Side-chain swaps in a minibinder against an Apea-like HEPN domain-containing protein

Target, from Amycolatopsis thailandensis: MLPMSDEVDGRPVPEQYEHLLEELNLDDHLTREVYAYFGLAAYLASVIEHGLVNIIVLSRVAEARAGKTPITSDPWESSFKKTFGQLVHRFTKLSGDEERKLQEDLARCLTQRNFLIHGYWRERAETVMSQNGKLMMLEELSEMHQDIRQLNEEVDRVTFDIGESLGVSREAAEAEYQRMLGSVAE

Starting binder, 68 residues: MRRRKSFTEEFDDDGFEDIIKIIPNDKLVVVLIYLVVEKAFDDDDGDDESTKKLLYYVKKQLSKLFGI

In silico complex, binder last:
Amino acid sequence: MLPMSDEVDGRPVPEQYEHLLEELNLDDHLTREVYAYFGLAAYLASVIEHGLVNIIVLSRVAEARAGKTPITSDPWESSFKKTFGQLVHRFTKLSGDEERKLQEDLARCLTQRNFLIHGYWRERAETVMSQNGKLMMLEELSEMHQDIRQLNEEVDRVTFDIGESLGVSREAAEAEYQRMLGSVAE
Amino acid sequence: MRRRKSFTEEFDDDGFEDIIKIIPNDKLVVVLIYLVVEKAFDDDDGDDESTKKLLYYVKKQLSKLFGI
Repeated sequence: MLPMSDEVDGRPVPEQYEHLLEELNLDDHLTREVYAYFGLAAYLASVIEHGLVNIIVLSRVAEARAGKTPITSDPWESSFKKTFGQLVHRFTKLSGDEERKLQEDLARCLTQRNFLIHGYWRERAETVMSQNGKLMMLEELSEMHQDIRQLNEEVDRVTFDIGESLGVSREAAEAEYQRMLGSVAE
Repeated sequence: MRRRKSFTEEFDDDGFEDIIKIIPNDKLVVVLIYLVVEKAFDDDDGDDESTKKLLYYVKKQLSKLFGI
């Protein structure tokens, strides 16, 4: 039942789980892990989307502060109506050439997210039928997790760079965030 | 080399139970935006309609995220 060759990580099921696999079926366990890894990848892509919404809102705040385009409606509400593709396009138009690598990474993330949502299960329909296929899927999804986490670090960098330019440090925001958490917990 | 630990630290601690929650860094960024807007509201012209609307919308967003 356990895969013996061509495994991405090469590890058999740990001994403490052998009893549970007889009751749960190893194939069902691996399938659950694939769904979990898929869900995490989709969740991480959603984190990027929310980060882009916040950058757009912050940039709109900066424009309003500079007297350019006044705020007349809820900037979160209007930004959350946009697709991920529209958000990436907007970021590309708002950012400069120094952010070209981030723009390219966001475009690649958009492609990955569209694949996850619209094509992944159809394209992996045969792959998911074998234990070795499931292990390959876990590896590729784990690589996506790492790539998207790294991308999020860059989205955060841009966000806090804008904040610094507007006179609010990350430390000040973190202190206020912790104050708000303590207040709610009471 | 840039490092941000807030997302990673929150995901590493039994991360799957937190998967459906809004990531705390999203909340941190909304707090950042609030402080930026609050700074603008403290400037010498507090009757700017755009600034009053910004303060209203960011407080609305904070209420959604923190339950306040």

The binder's first helix lies along a largely nonpolar target surface that includes Leu58, Val61, Phe160, Val168 and Tyr177. Its second helix meets the target at Ile71, Trp76 and Met180. All structures and outcomes here are computed predictions, untested by experiment.

Each variant is compared with the reference, the best design so far. Swapped residues are always the binder's, and the partners they touch are the target's.

Thr51→Leu changes a second-helix residue with no steady target contact. The variant scores above the starting design and becomes the reference. Leu51 reaches Ala64, and the added nonpolar contact may help seat this helix.

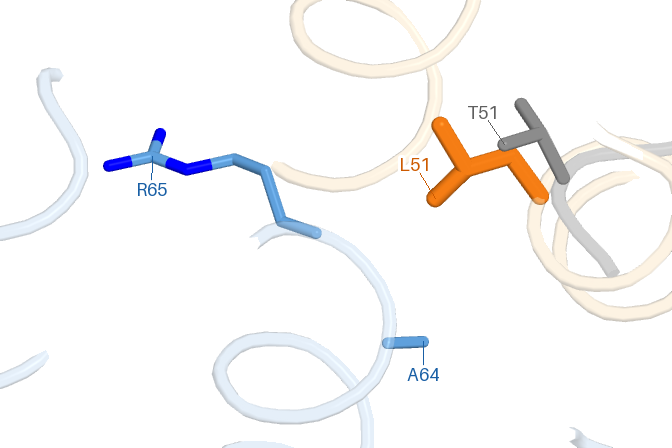
Thr51→Leu near Ala64 and Arg65, with the old side chain gray, the new one orange and target residues blue. Here and below, any dashes link polar atoms that lie close in one sampled model; only those that persist from model to model count as bonds in the text.

Leu28→Tyr replaces a first-helix leucine nestled among Phe160, Ala173, Glu174 and Tyr177. The predicted effect is strongly negative. Tyrosine keeps Glu174 and Tyr177 but loses Phe160 and Ala173, suggesting that its rigid ring cannot fit where leucine does.

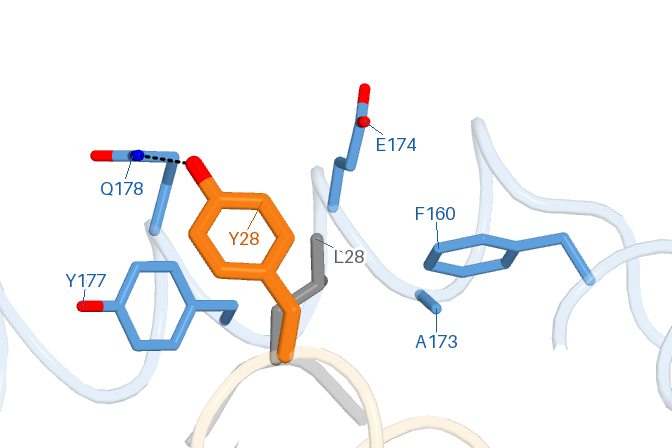
Leu28→Tyr with target Phe160, Ala173, Glu174 and Tyr177.

Glu10→Trp, Tyr57→Thr and Gln61→Ile come together. Loop residue Glu10 grazes Tyr37, while in the second helix Tyr57 lies against Ile71, Ser73, Asp74 and Pro75, and Gln61 against Trp76. The variant ranks lower. The binder shifts, Trp10 finds no steady partner, and Thr57 and Ile61 hardly reach the target, so lost second-helix packing is a likely cause.

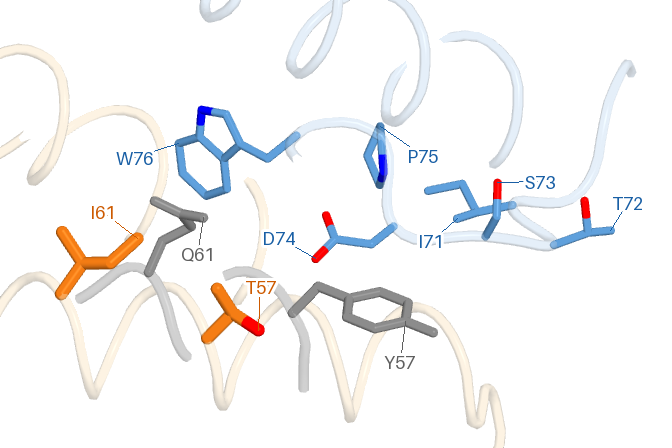
Tyr57→Thr and Gln61→Ile along target Ile71 through Trp76.

Leu35→Arg alters a first-helix residue touching Val168, Ala172, Ala173 and Glu176. The ranking is essentially unchanged, and leucine stays. Arginine gives up the alanines but forms a salt bridge with Glu176, plausibly an even trade.

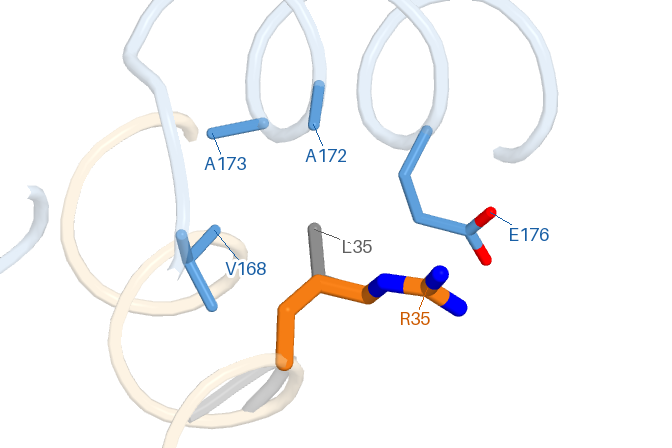
Leu35→Arg with target Val168, Ala172, Ala173 and Glu176.

Leu32→Asp changes a first-helix residue surrounded by Thr159, Phe160, Gly163, Val168 and Ala173. It is computed to be highly unfavorable. Aspartate retains only Phe160 and Ala173, and probably pays heavily for moving a charge out of water into a nonpolar pocket.

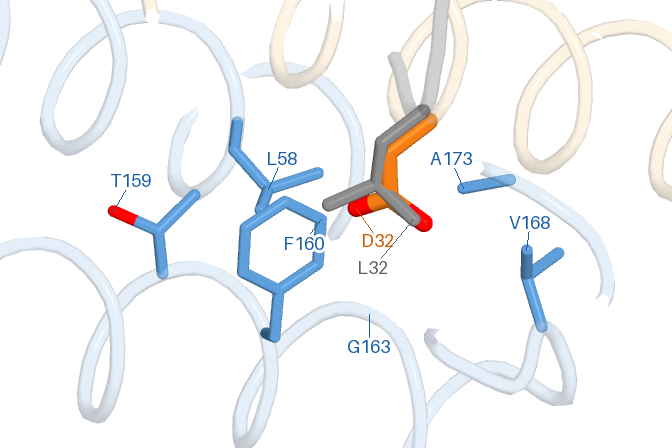
Leu32→Asp among target Thr159, Phe160, Gly163, Val168 and Ala173.

Arg2→Leu and Glu10→Met, at loop positions with little or no target contact, accompany Ser50→Asp, where the second-helix serine hydrogen-bonds to the Ile71 backbone. The variant scores about level with the reference and is not kept. Asp50 preserves that bond and adds Pro70, while neither new loop residue engages the target.

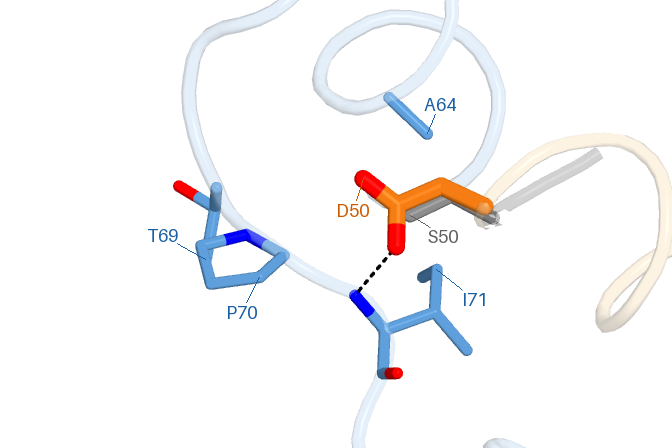
Ser50→Asp beside target Thr69, Pro70 and Ile71.

Val29→Ile, Ala40→Phe and Gln61→Arg span both helices. Val29 touches Asn54, Thr159 and Phe160, Ala40 touches Arg65, and Gln61 touches Trp76. The predicted effect is positive, and all three swaps enter the reference. Ile29 keeps the same partners, Phe40 adds Val61 and Leu166, and Arg61 adds Phe80, although binder Leu51 loses Ala64. The larger side chains probably cover more nonpolar surface, but their contributions cannot be separated.

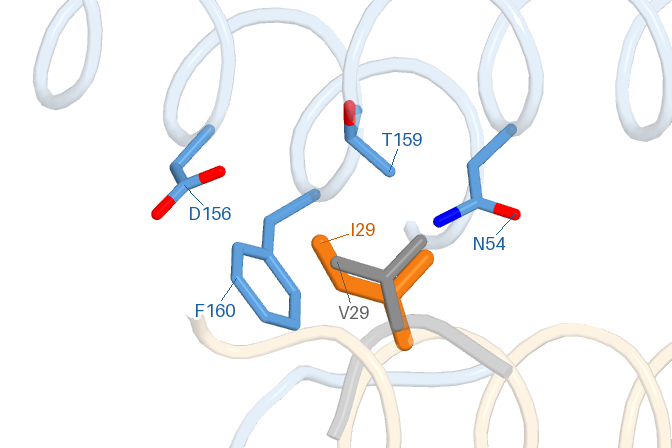
Val29→Ile with target Asn54, Thr159 and Phe160.

Ile33→Asp, Leu54→Tyr and Leu62→Ala alter nonpolar residues on both helices. Ile33 rests on Val57, Leu58 and Trp76, Leu54 on Val61 and Ile71, and Leu62 on Met180. This variant ranks far lower. No reliable bound arrangement emerges, so contacts cannot explain the result, though buried charge, crowding and lost packing are all plausible.

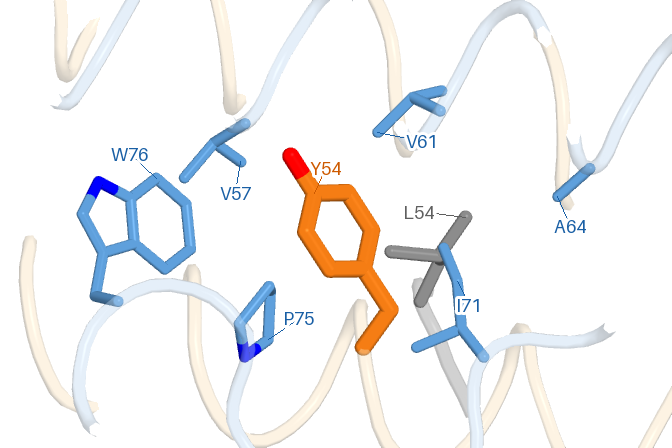
Leu54→Tyr near target Val61, Ile71 and Trp76.

Ile19→Phe, Ile29→Val and Asp43→Glu all lie in the first helix. Ile19 touches Leu40, Ile29 sits against Asn54, Thr159 and Phe160, and Asp43 pairs with Arg65. The computed effect is neutral, and the reference stands. Phe19 adds Leu44 and Arg149, binder Ile22 loses Arg149, and the other swaps preserve their partners. Valine and isoleucine both seem acceptable at position 29.

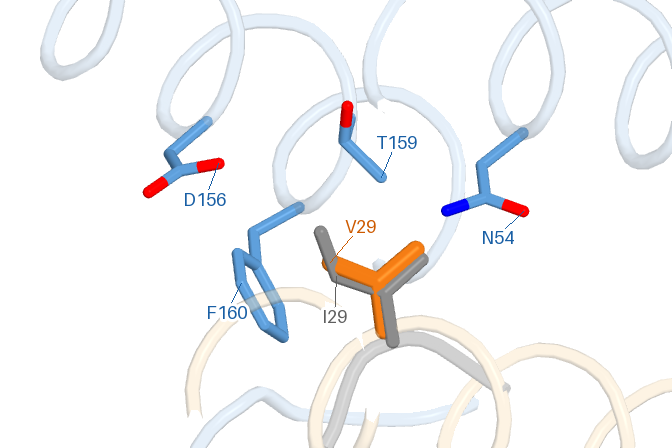
Ile29→Val with target Asn54, Thr159 and Phe160.

Ile22→Glu, Ile29→Thr and Leu32→Asn make the first helix more polar. Ile22 leans on Arg149, while Ile29 and Leu32 share Thr159 and Phe160. The variant scores below the reference. Glu22 only brushes Arg149, Thr29 loses Phe160, and Asn32 keeps just Phe160 and Ala173. The resemblance to Leu32→Asp suggests that even uncharged polar groups suit this pocket poorly, though no swap is isolated here.

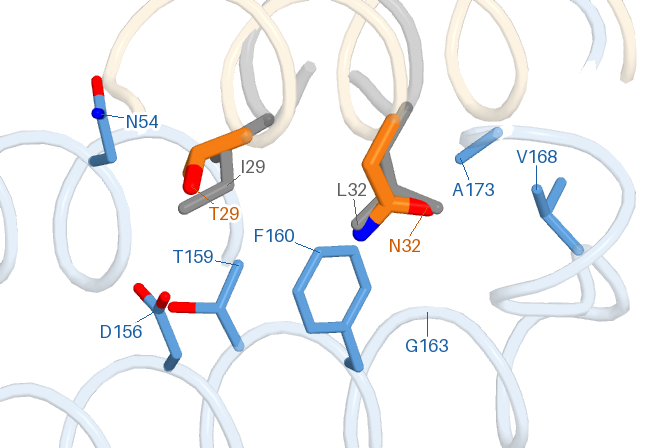
Leu32→Asn and Ile29→Thr with target Asn54, Thr159, Phe160 and Ala173.

Asp26→Leu, Phe40→Tyr and Ser50→Ile are combined. First-helix Asp26 hydrogen-bonds to Asn54, Phe40 covers Val61, Arg65 and Leu166, and Ser50 bonds to the Ile71 backbone. The combination is computed to be very unfavorable. Leu26 meets His50 and Ile50 meets Ala64, Pro70 and Ile71, but both hydrogen bonds vanish, and Tyr40 loses Leu166. The new packing apparently cannot offset these losses.

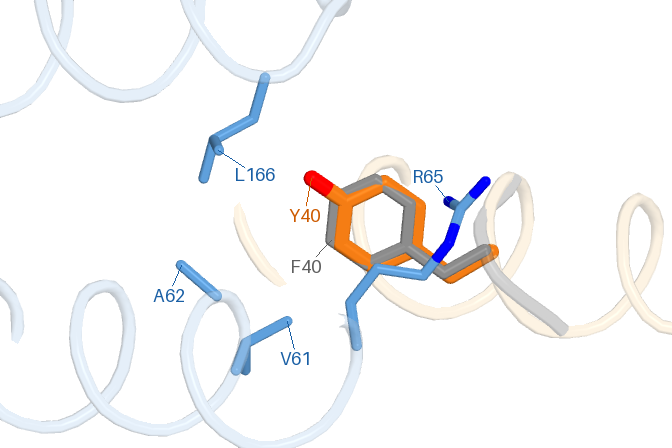
Phe40→Tyr beside target Val61, Arg65 and Leu166.

Phe16→Tyr, Asp26→Ser and Tyr57→Val change residues that respectively touch Leu40, bond to Asn54 and lie along the stretch from Ile71 to Pro75. The predicted effect is negative. The binder shifts, Tyr16 and Ser26 lack steady contacts, and Val57 touches only Asp74 and Trp76. Both variants that shorten Tyr57 move the binder, hinting that its ring helps set the orientation.

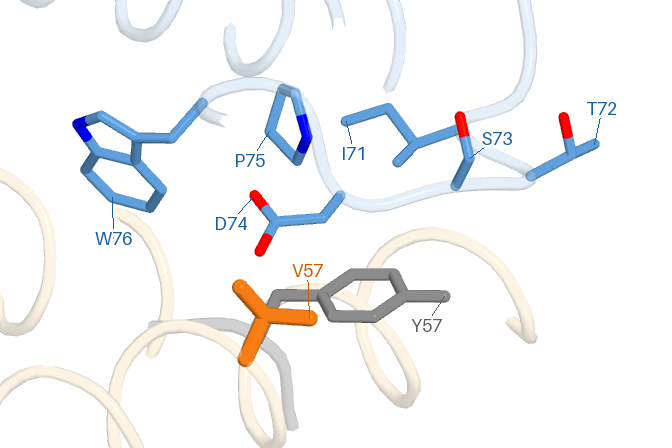
Tyr57→Val along target Ile71 through Trp76.

Lys27→Arg, Leu35→Trp and Val37→Tyr enlarge first-helix residues. Lys27 contacts Tyr177, Leu35 contacts Val168, Ala173 and Glu176, and Val37 contacts Val61. The variant scores far below the reference. Its placement on the target is too uncertain to read contacts from, so crowding by the new rings is only a possibility.

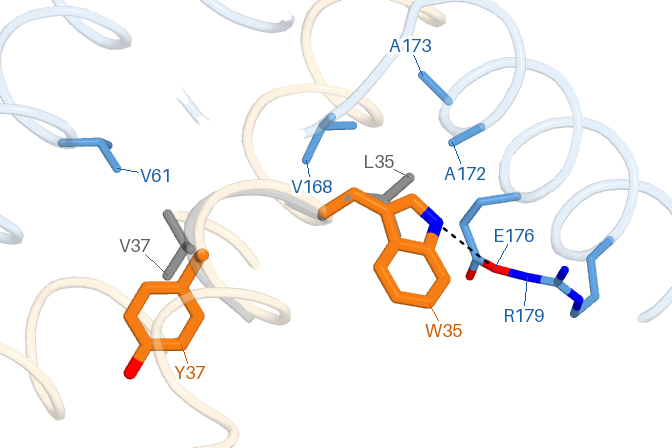
Leu35→Trp and Val37→Tyr near target Val61, Val168, Ala173 and Glu176.

Val37→Thr and Phe40→Tyr, both at residues against Val61, join Phe66→Val, where the second-helix ring spans Tyr177, Met180, Leu181 and Val184. The result ranks much lower. Thr37 scarcely reaches Val61 and Val66 retains only Tyr177, whereas Tyr40 keeps its partners. Lost nonpolar packing is a likely cause, although a cost from the tyrosine hydroxyl cannot be excluded.

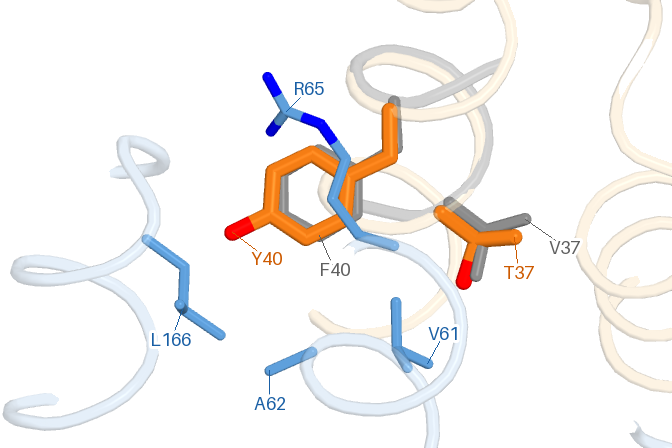
Phe40→Tyr and Val37→Thr with target Val61, Arg65 and Leu166.

Lys27→Gln replaces the lysine resting on Tyr177. The predicted effect is negligible, and lysine is retained. Glutamine keeps the contact and adds a hydrogen bond to Tyr177, so the positive charge appears dispensable.

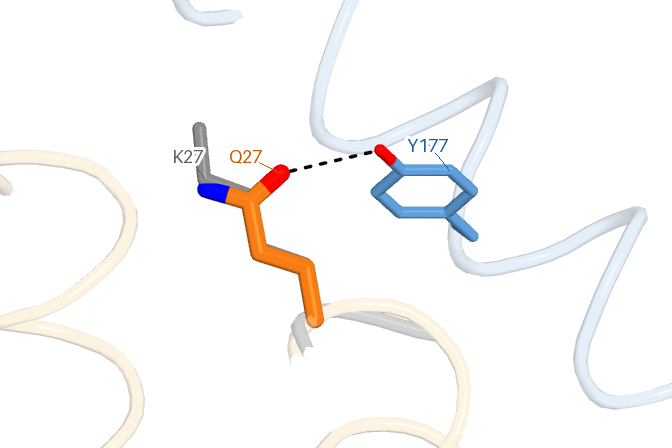
Lys27→Gln beside target Tyr177.

Pro24→Lys, Leu35→Phe and Asp44→Glu fall along the first helix. Pro24 touches Val47, Leu35 touches Val168, Ala173 and Glu176, and Asp44 grazes Arg65. The variant ranks alongside the reference and is not adopted. Lys24 forms a salt bridge with Glu174 and meets Tyr177, Phe35 exchanges Ala173 for Ala172, and Glu44 has no steady partner. Gains and losses may simply cancel.

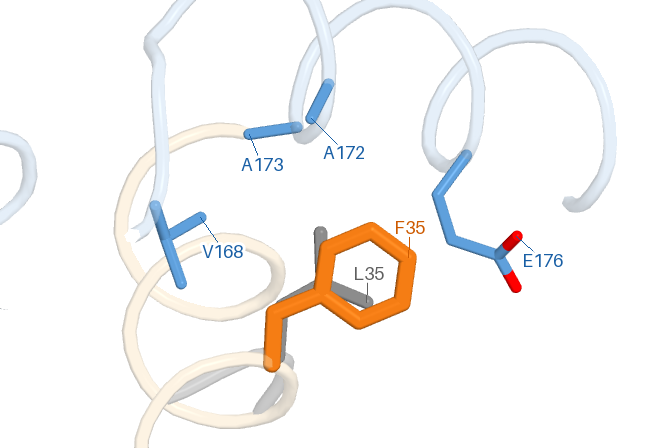
Leu35→Phe with target Val168, Ala172, Ala173 and Glu176.

Ile22→Phe, Pro24→Glu and Ser50→Asp change residues that contact Arg149, Val47 and Ile71, respectively. The set is computed to be favorable and is carried forward. Phe22 settles on Val47 and His50, Glu24 only skims Tyr177, and Asp50 adds Pro70 while keeping the backbone bond. In the binder's loop, the Asp12 and Asp13 backbones gain hydrogen bonds to target Tyr37. Since Ser50→Asp also appears in a neutral variant, Phe22 and the loop contacts are likelier explanations, though neither is isolated.

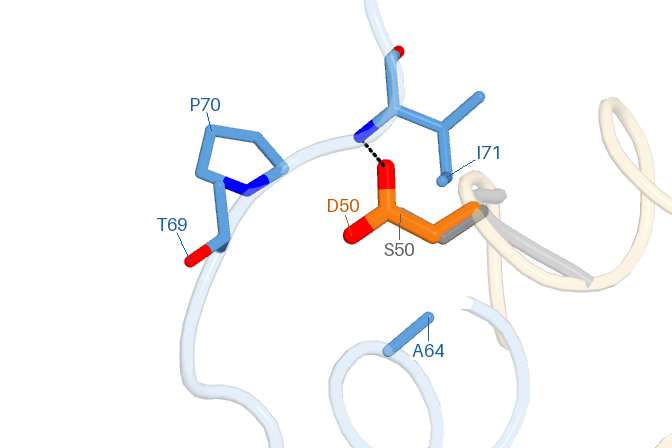
Ser50→Asp with target Ala64, Pro70 and Ile71.

This variant is the best overall and ranks far above the start, with a confidently predicted interface. It carries Ile22→Phe, Pro24→Glu, Val29→Ile, Ala40→Phe, Ser50→Asp, Thr51→Leu and Gln61→Arg.

Final binder: MRRRKSFTEEFDDDGFEDIIKFIENDKLIVVLIYLVVEKFFDDDDGDDEDLKKLLYYVKKRLSKLFGI

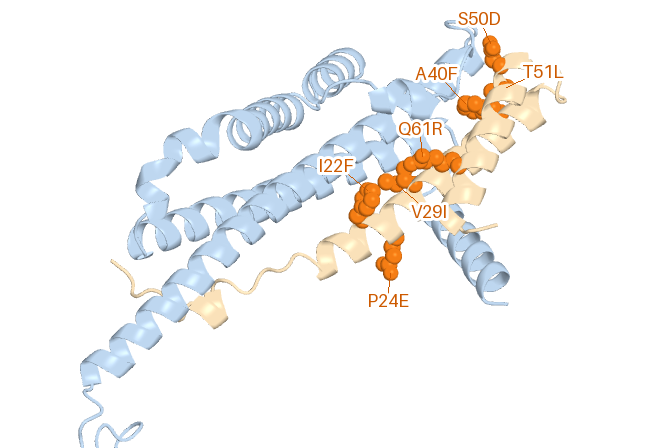
The final complex, with the target pale blue, the binder pale orange and side chains that differ from the start as orange spheres.

Against this target, the predictions favor an aliphatic core on the binder's first helix. The clearest cases are Leu28 and Leu32, against target Phe160 and Ala173. Combined swaps also point to valine or isoleucine at position 29, and to keeping Ile33 and Val37. Around that core, they favor binder side chains that reach nonpolar surface: Leu51 on its own evidence, and Phe22, Phe40, Tyr57, Arg61 and Phe66 from grouped changes. Binder positions 26 and 50 appear to want hydrogen-bonding groups, for target Asn54 and the Ile71 backbone.

Binder position 27 tolerates glutamine, and position 35 arginine or phenylalanine, but extra polar bonds there bring no predicted gain. The predictions argue against tyrosine at 28 and polar or charged residues in the core. Less directly, they disfavor shrinking the rings at 57 and 66, tyrosine at 40, and bulky aromatics placed together at 35 and 37.